# Recognition of Rpo11 by a nanobody

The nanobody covers a surface of Rpo11, a subunit of archaeal DNA-directed RNA polymerase, where two helices lie beside the N-terminal strand. Hydrophobic side chains run through this patch, with charged ones alongside. Every structure and outcome described here is computed, and none rests on a binding measurement.

Target sequence: MKIQVLNHDKNVLEFKMIGERHTLPQLLKTELLANSEVEFVSYKLEHPLDNDSSFILKTKKTDPKKVLIETCKDIIKDLDNFEAAVKSLK

Starting nanobody: QVQLQESGGGLVQAGGSLRLSCAVSGSTSGILKLDWYRQAPGKQRELVASLILGFEAGYADSVKGRFTITRDNAKNTVYLQMNSLKPEDTAVYYCHAVQLDSDNLRGRYHYWGQGTQVTVSS

Residues are numbered sequentially along each chain, not by an antibody scheme. At the start, CDR1 lies over target Glu20, Leu24 and Ile76, CDR2 spans the strand and the helix around target Cys72, and CDR3 reaches from target Thr23 to Glu83. Each design adds mutations to the best nanobody so far, called the template, and is compared with it.

## CDR2 and the helix around target Leu24

The first design combines Ser29 to Thr with Phe55 to Ser. Ser29 grazes target Gly19 and Glu20, while Phe55 rests against target Ile3, Lys65, Leu68 and Ile69. The design ranks lower and has no reliable pose. Removing an aromatic ring from a mostly hydrophobic patch is the likelier cause, although the mutations are not tested separately.

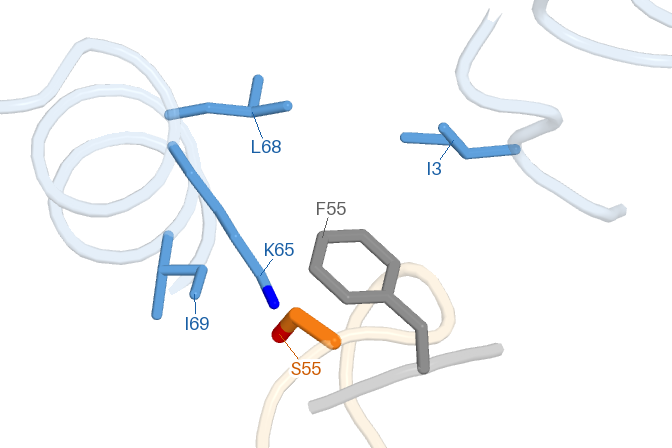
Phe55 to Ser, overlaid on the template's pose, with the old side chain gray, the new one orange, and target Ile3, Lys65, Leu68 and Ile69 blue. Each close-up shows one of several predicted models, with close polar atoms joined by dashes; the discussion ignores those that don't recur across predictions.

Ile31 to Tyr comes with Leu105 to Val. Ile31 lightly touches target Met1 and Glu20, and Leu105 leans on target Thr23. Predicted affinity falls. The complex cannot be modelled with confidence, so crowding by the ring and the shorter reach of valine remain conjectures.

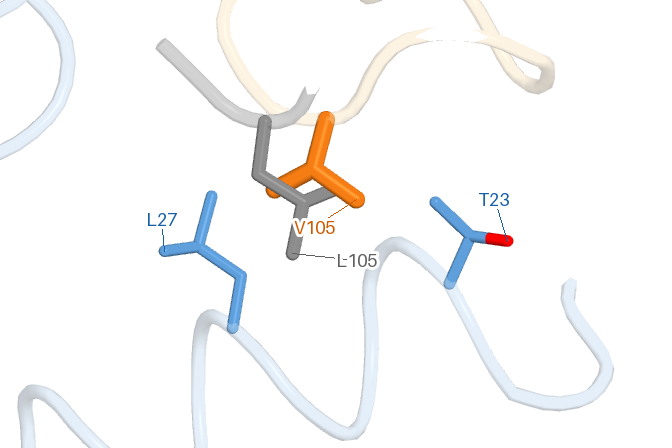
Leu105 to Val beside target Thr23 and Leu27.

Gly58 to Val alters a residue with no lasting target contact, and Leu100 to Val shortens one lying against target Leu24 and Leu27. The ranking is essentially unchanged, and the template stays. Val58 remains off the target, while Val100 meets target Thr23 and Leu24, suggesting that a smaller aliphatic group can serve here.

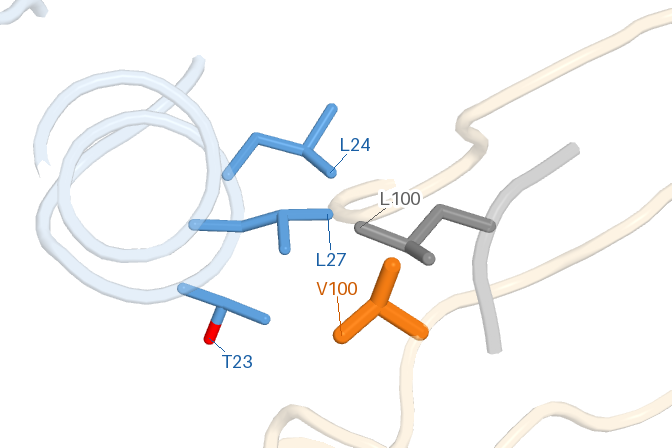
Leu100 to Val with target Thr23, Leu24 and Leu27.

Leu100 to Asn changes the same leucine, together with Ser102 to Gly, at a residue resting on target Thr23. This design ranks lower, with no dependable pose. A polar amide probably suits the target's leucines poorly, and glycine may loosen the loop.

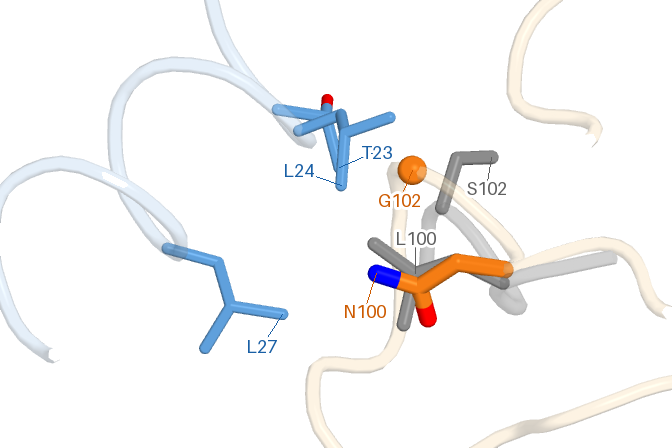
Leu100 to Asn and Ser102 to Gly, overlaid on the template's pose, near target Thr23, Leu24 and Leu27.

## CDR1 and the loop at target Glu20

Gly30 to Tyr and Gly107 to Val add side chains where there are none. The backbone of Gly30 hydrogen-bonds to target Glu20, and Gly107 brushes target Leu79. Predicted affinity falls, and no convincing pose emerges. Either new side chain may have the wrong shape for its surroundings.

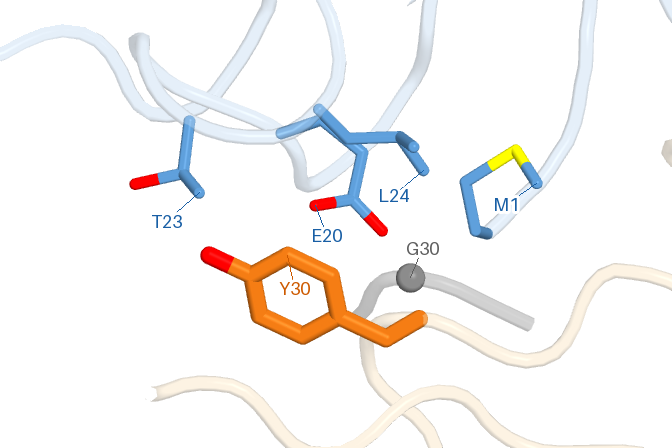
Gly30 to Tyr among target Met1, Glu20, Thr23 and Leu24.

Gly30 to Leu is paired with His110 to Lys, which replaces a hydrogen-bond partner of target Glu83. The design ranks higher and becomes the template. Leu30 keeps the backbone bond to target Glu20 and adds packing against target Thr23 and Leu24, whereas Lys110 only skims target Asp80. Elsewhere, binder Leu53 gains a backbone-to-backbone hydrogen bond with target Ile3, Leu100 trades target Leu24 for Leu79, and Arg106 meets target Phe82. The nonpolar surface covered by Leu30 plausibly helps, but its share cannot be isolated.

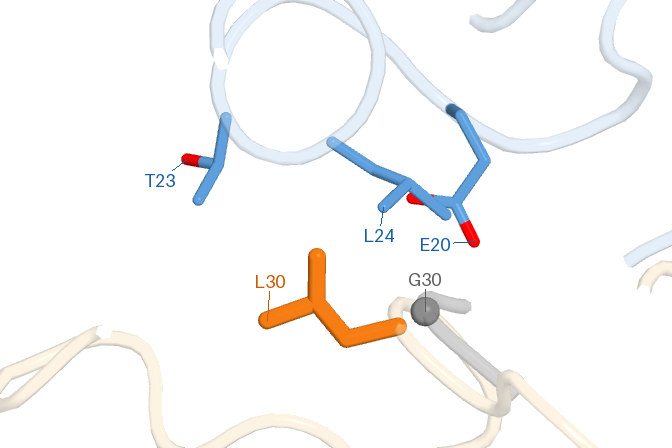
Gly30 to Leu with target Glu20, Thr23 and Leu24.

Ile31 to Arg, at the fringe of target Met1 and Glu20, accompanies Arg106 to Leu, at the contact with target Phe82. Predicted affinity falls sharply. No trustworthy pose is found, though a long, charged side chain may be hard to accommodate so near the hydrophobic patch.

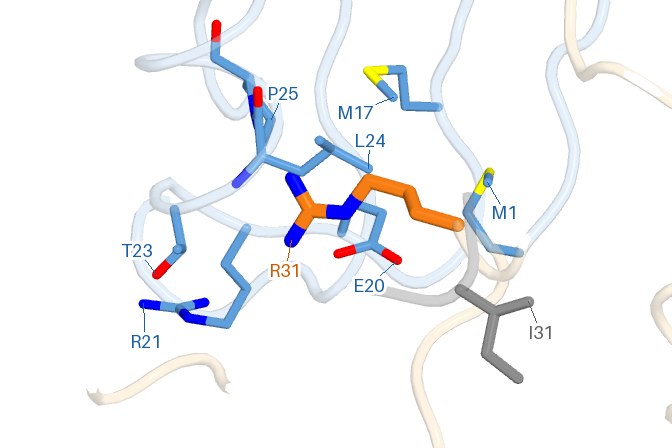
Ile31 to Arg, overlaid on the template's pose, near target Met1, Met17, Glu20, Arg21 and Leu24.

## Along the helix from target Cys72 to Glu83

Ile52 to Val trims a side chain lying on target Lys73 and Ile76, and Ser102 to Asn changes one that now has no stable target contact. The pair ranks lower and leaves the pose uncertain. Valine may simply cover less of the helix.

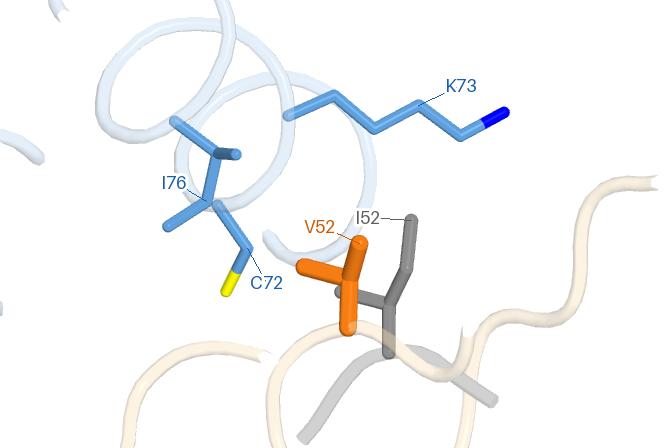
Ile52 to Val beside target Cys72, Lys73 and Ile76.

Leu100 to Val returns with Leu105 to Pro. In this template Leu100 contacts target Leu27 and Leu79, while Leu105 just reaches target Thr23 and Leu79. Predicted affinity falls. Val100 retains only target Leu27, Pro105 grazes target Leu79, and binder Leu53 loses its backbone bond to target Ile3. Since valine was tolerated earlier, the backbone constraint of proline is the stronger suspect.

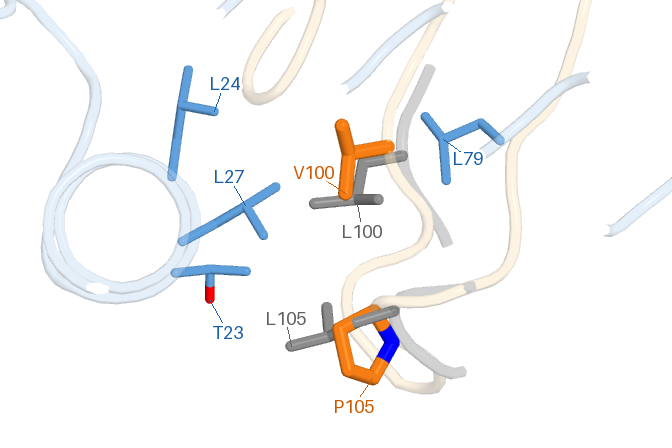
Leu100 to Val and Leu105 to Pro with target Thr23, Leu24, Leu27 and Leu79.

Leu32 to Tyr is combined with Arg108 to Met. Leu32 sits against target Leu24 and Ile76, while Arg108 lies along target Leu79 and forms salt bridges with target Asp80 and Glu83. The design ranks far lower, without a credible pose. Methionine cannot form those ion pairs, and tyrosine may be too large or polar for the space between the helices.

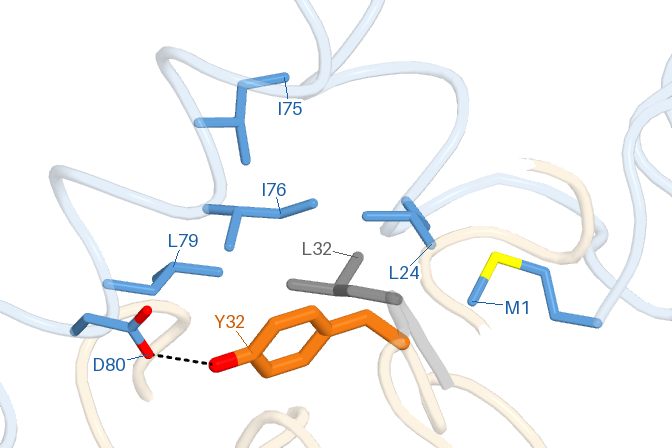
Leu32 to Tyr among target Leu24, Ile75, Ile76 and Leu79.

## The N-terminal strand and the CDR3 rim

Leu53 to Arg comes with Leu100 to Tyr. Besides its backbone bond, Leu53 contacts target Met1, Ile3 and Cys72, and Leu100 touches target Leu27 and Leu79. A large fall in predicted affinity follows, and the pose is unresolved. Burying a charge among nonpolar residues is probably costly, and the tyrosine may add crowding.

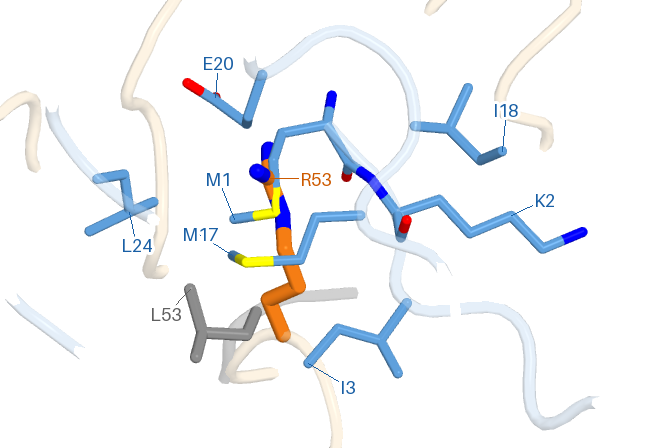
Leu53 to Arg, overlaid on the template's pose, near target Met1, Ile3, Met17 and Leu24.

Lys33 to Arg changes a residue resting on target Ile76, and Gly107 to Leu one at the edge of target Leu79. The result ranks lower. Arg33 makes only glancing contact with target Ile76 and Asp80, as Leu107 does with target Phe82. Binder Ile52, Leu53 and Leu100 all lose some packing, which may outweigh a new salt bridge from Lys110 to target Glu83.

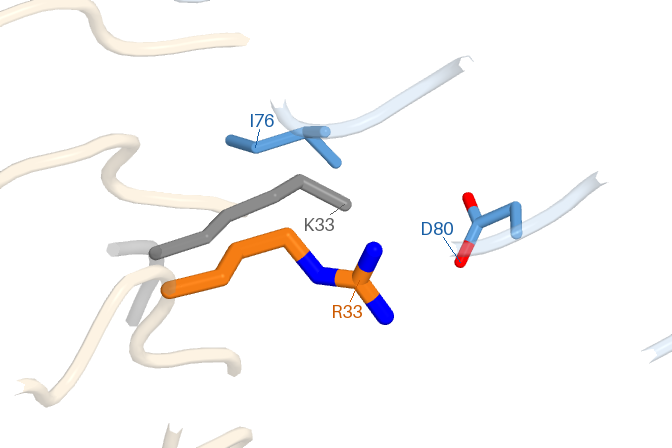
Lys33 to Arg beside target Ile76 and Asp80.

Ser102 to Gln lengthens a residue with no settled partner, while Arg106 to Leu replaces the one against target Phe82. Predicted affinity falls. Leu106 still meets that ring and Gln102 brushes target Thr23, so the local contacts explain little. The cost may lie elsewhere, as Leu53 loses its backbone bond to target Ile3 and Leu100 leaves target Leu27.

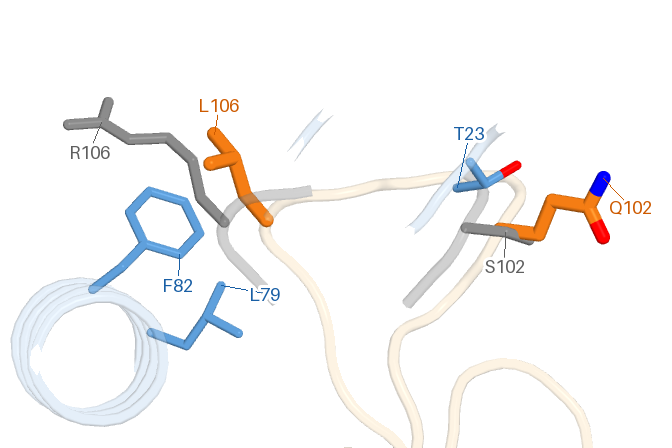
Arg106 to Leu and Ser102 to Gln with target Thr23, Leu79 and Phe82.

Leu53 to Phe enlarges the side chain on target Met1, Ile3 and Cys72, and Leu100 to Val shortens the one on target Leu27 and Leu79. Predicted affinity rises, and both mutations enter the template. Phe53 keeps the leucine's contacts and backbone bond, and also reaches target Met17, Leu24, Ile75 and Ile76. Val100 only skims target Leu79, while Lys110 gains a salt bridge to target Glu83. Earlier designs with Val100 bring no gain, so the likely source is the ring filling a hydrophobic pocket between strands and helices.

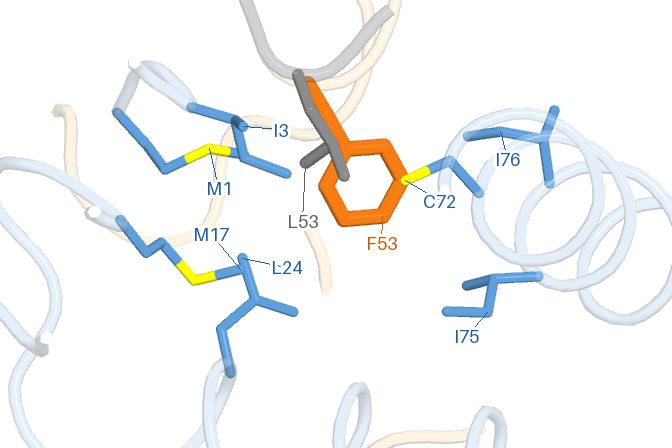
Leu53 to Phe among target Met1, Ile3, Met17, Leu24, Cys72, Ile75 and Ile76.

Thr28 to Val is joined by Gly54 to Lys. Both original residues lightly touch target Met1, and Gly54 also grazes target Lys2. The design ranks far lower and cannot be placed reliably. Lysine may crowd the strand, repel target Lys2 or distort the turn between binder Phe53 and Phe55.

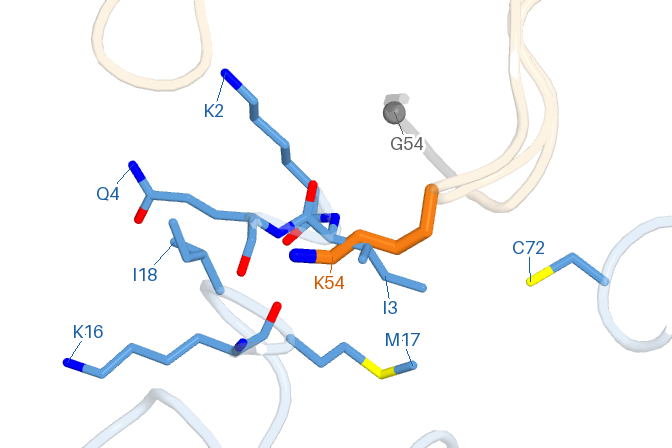
Gly54 to Lys, overlaid on the template's pose, near target Lys2, Ile3, Gln4 and Lys16.

Gly107 to Thr and Tyr109 to Ile alter CDR3 residues that have no persistent target contact in this template. The design ranks higher, and both mutations are kept. Thr107 brushes target Leu79 and Phe82, and Ile109 stays clear of the target. Such slight contacts do not explain the gain, though a change in loop conformation might.

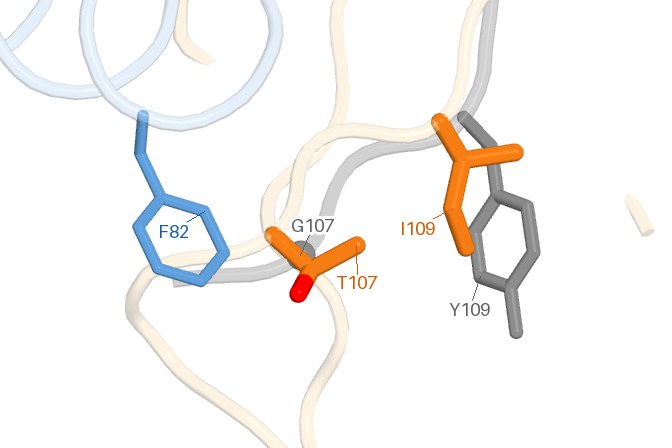
Gly107 to Thr and Tyr109 to Ile with target Phe82.

## The whole interface

The best design carries Gly30 to Leu, Leu53 to Phe, Leu100 to Val, Gly107 to Thr, Tyr109 to Ile and His110 to Lys. It ranks far higher than the starting nanobody, and its interface is predicted with moderate confidence.

Final nanobody: QVQLQESGGGLVQAGGSLRLSCAVSGSTSLILKLDWYRQAPGKQRELVASLIFGFEAGYADSVKGRFTITRDNAKNTVYLQMNSLKPEDTAVYYCHAVQVDSDNLRTRIKYWGQGTQVTVSS

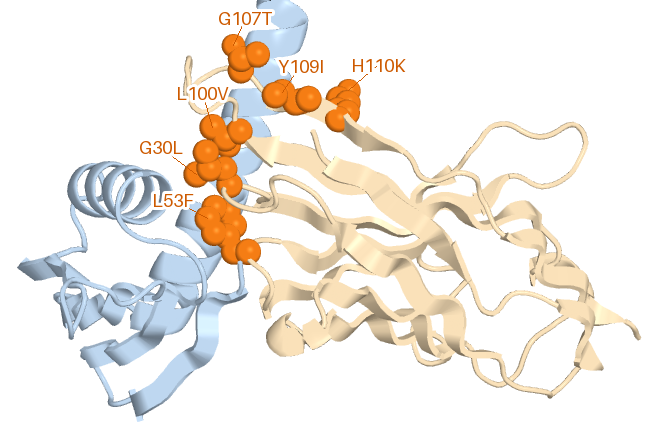
The final complex, with the target pale blue, the binder pale orange and the side chains that differ from the start as orange spheres.

The predictions favor a hydrophobic center: phenylalanine at binder position 53 in the pocket, Phe55 over target Ile3, Leu68 and Ile69, leucines at 30 and 32 around target Leu24, and Ile52 and Lys33 along the helix. Backbone hydrogen bonds to target Ile3 and Glu20 flank this packing. At the rim, they favor basic side chains, with Arg108 pairing with target Asp80 and Glu83, Lys110 with target Glu83, and Arg106 lying on target Phe82. Binder position 100 accepts leucine or valine, and Thr107 and Ile109 are favored as a pair.

Because the mutations come in pairs, what to avoid is less certain. The predictions disfavor designs that put a positive charge at binder position 31, 53 or 54, tyrosine at 30, 31, 32 or 100, or smaller side chains at 52, 55 or 105, and those that give up the arginine at 106 or 108.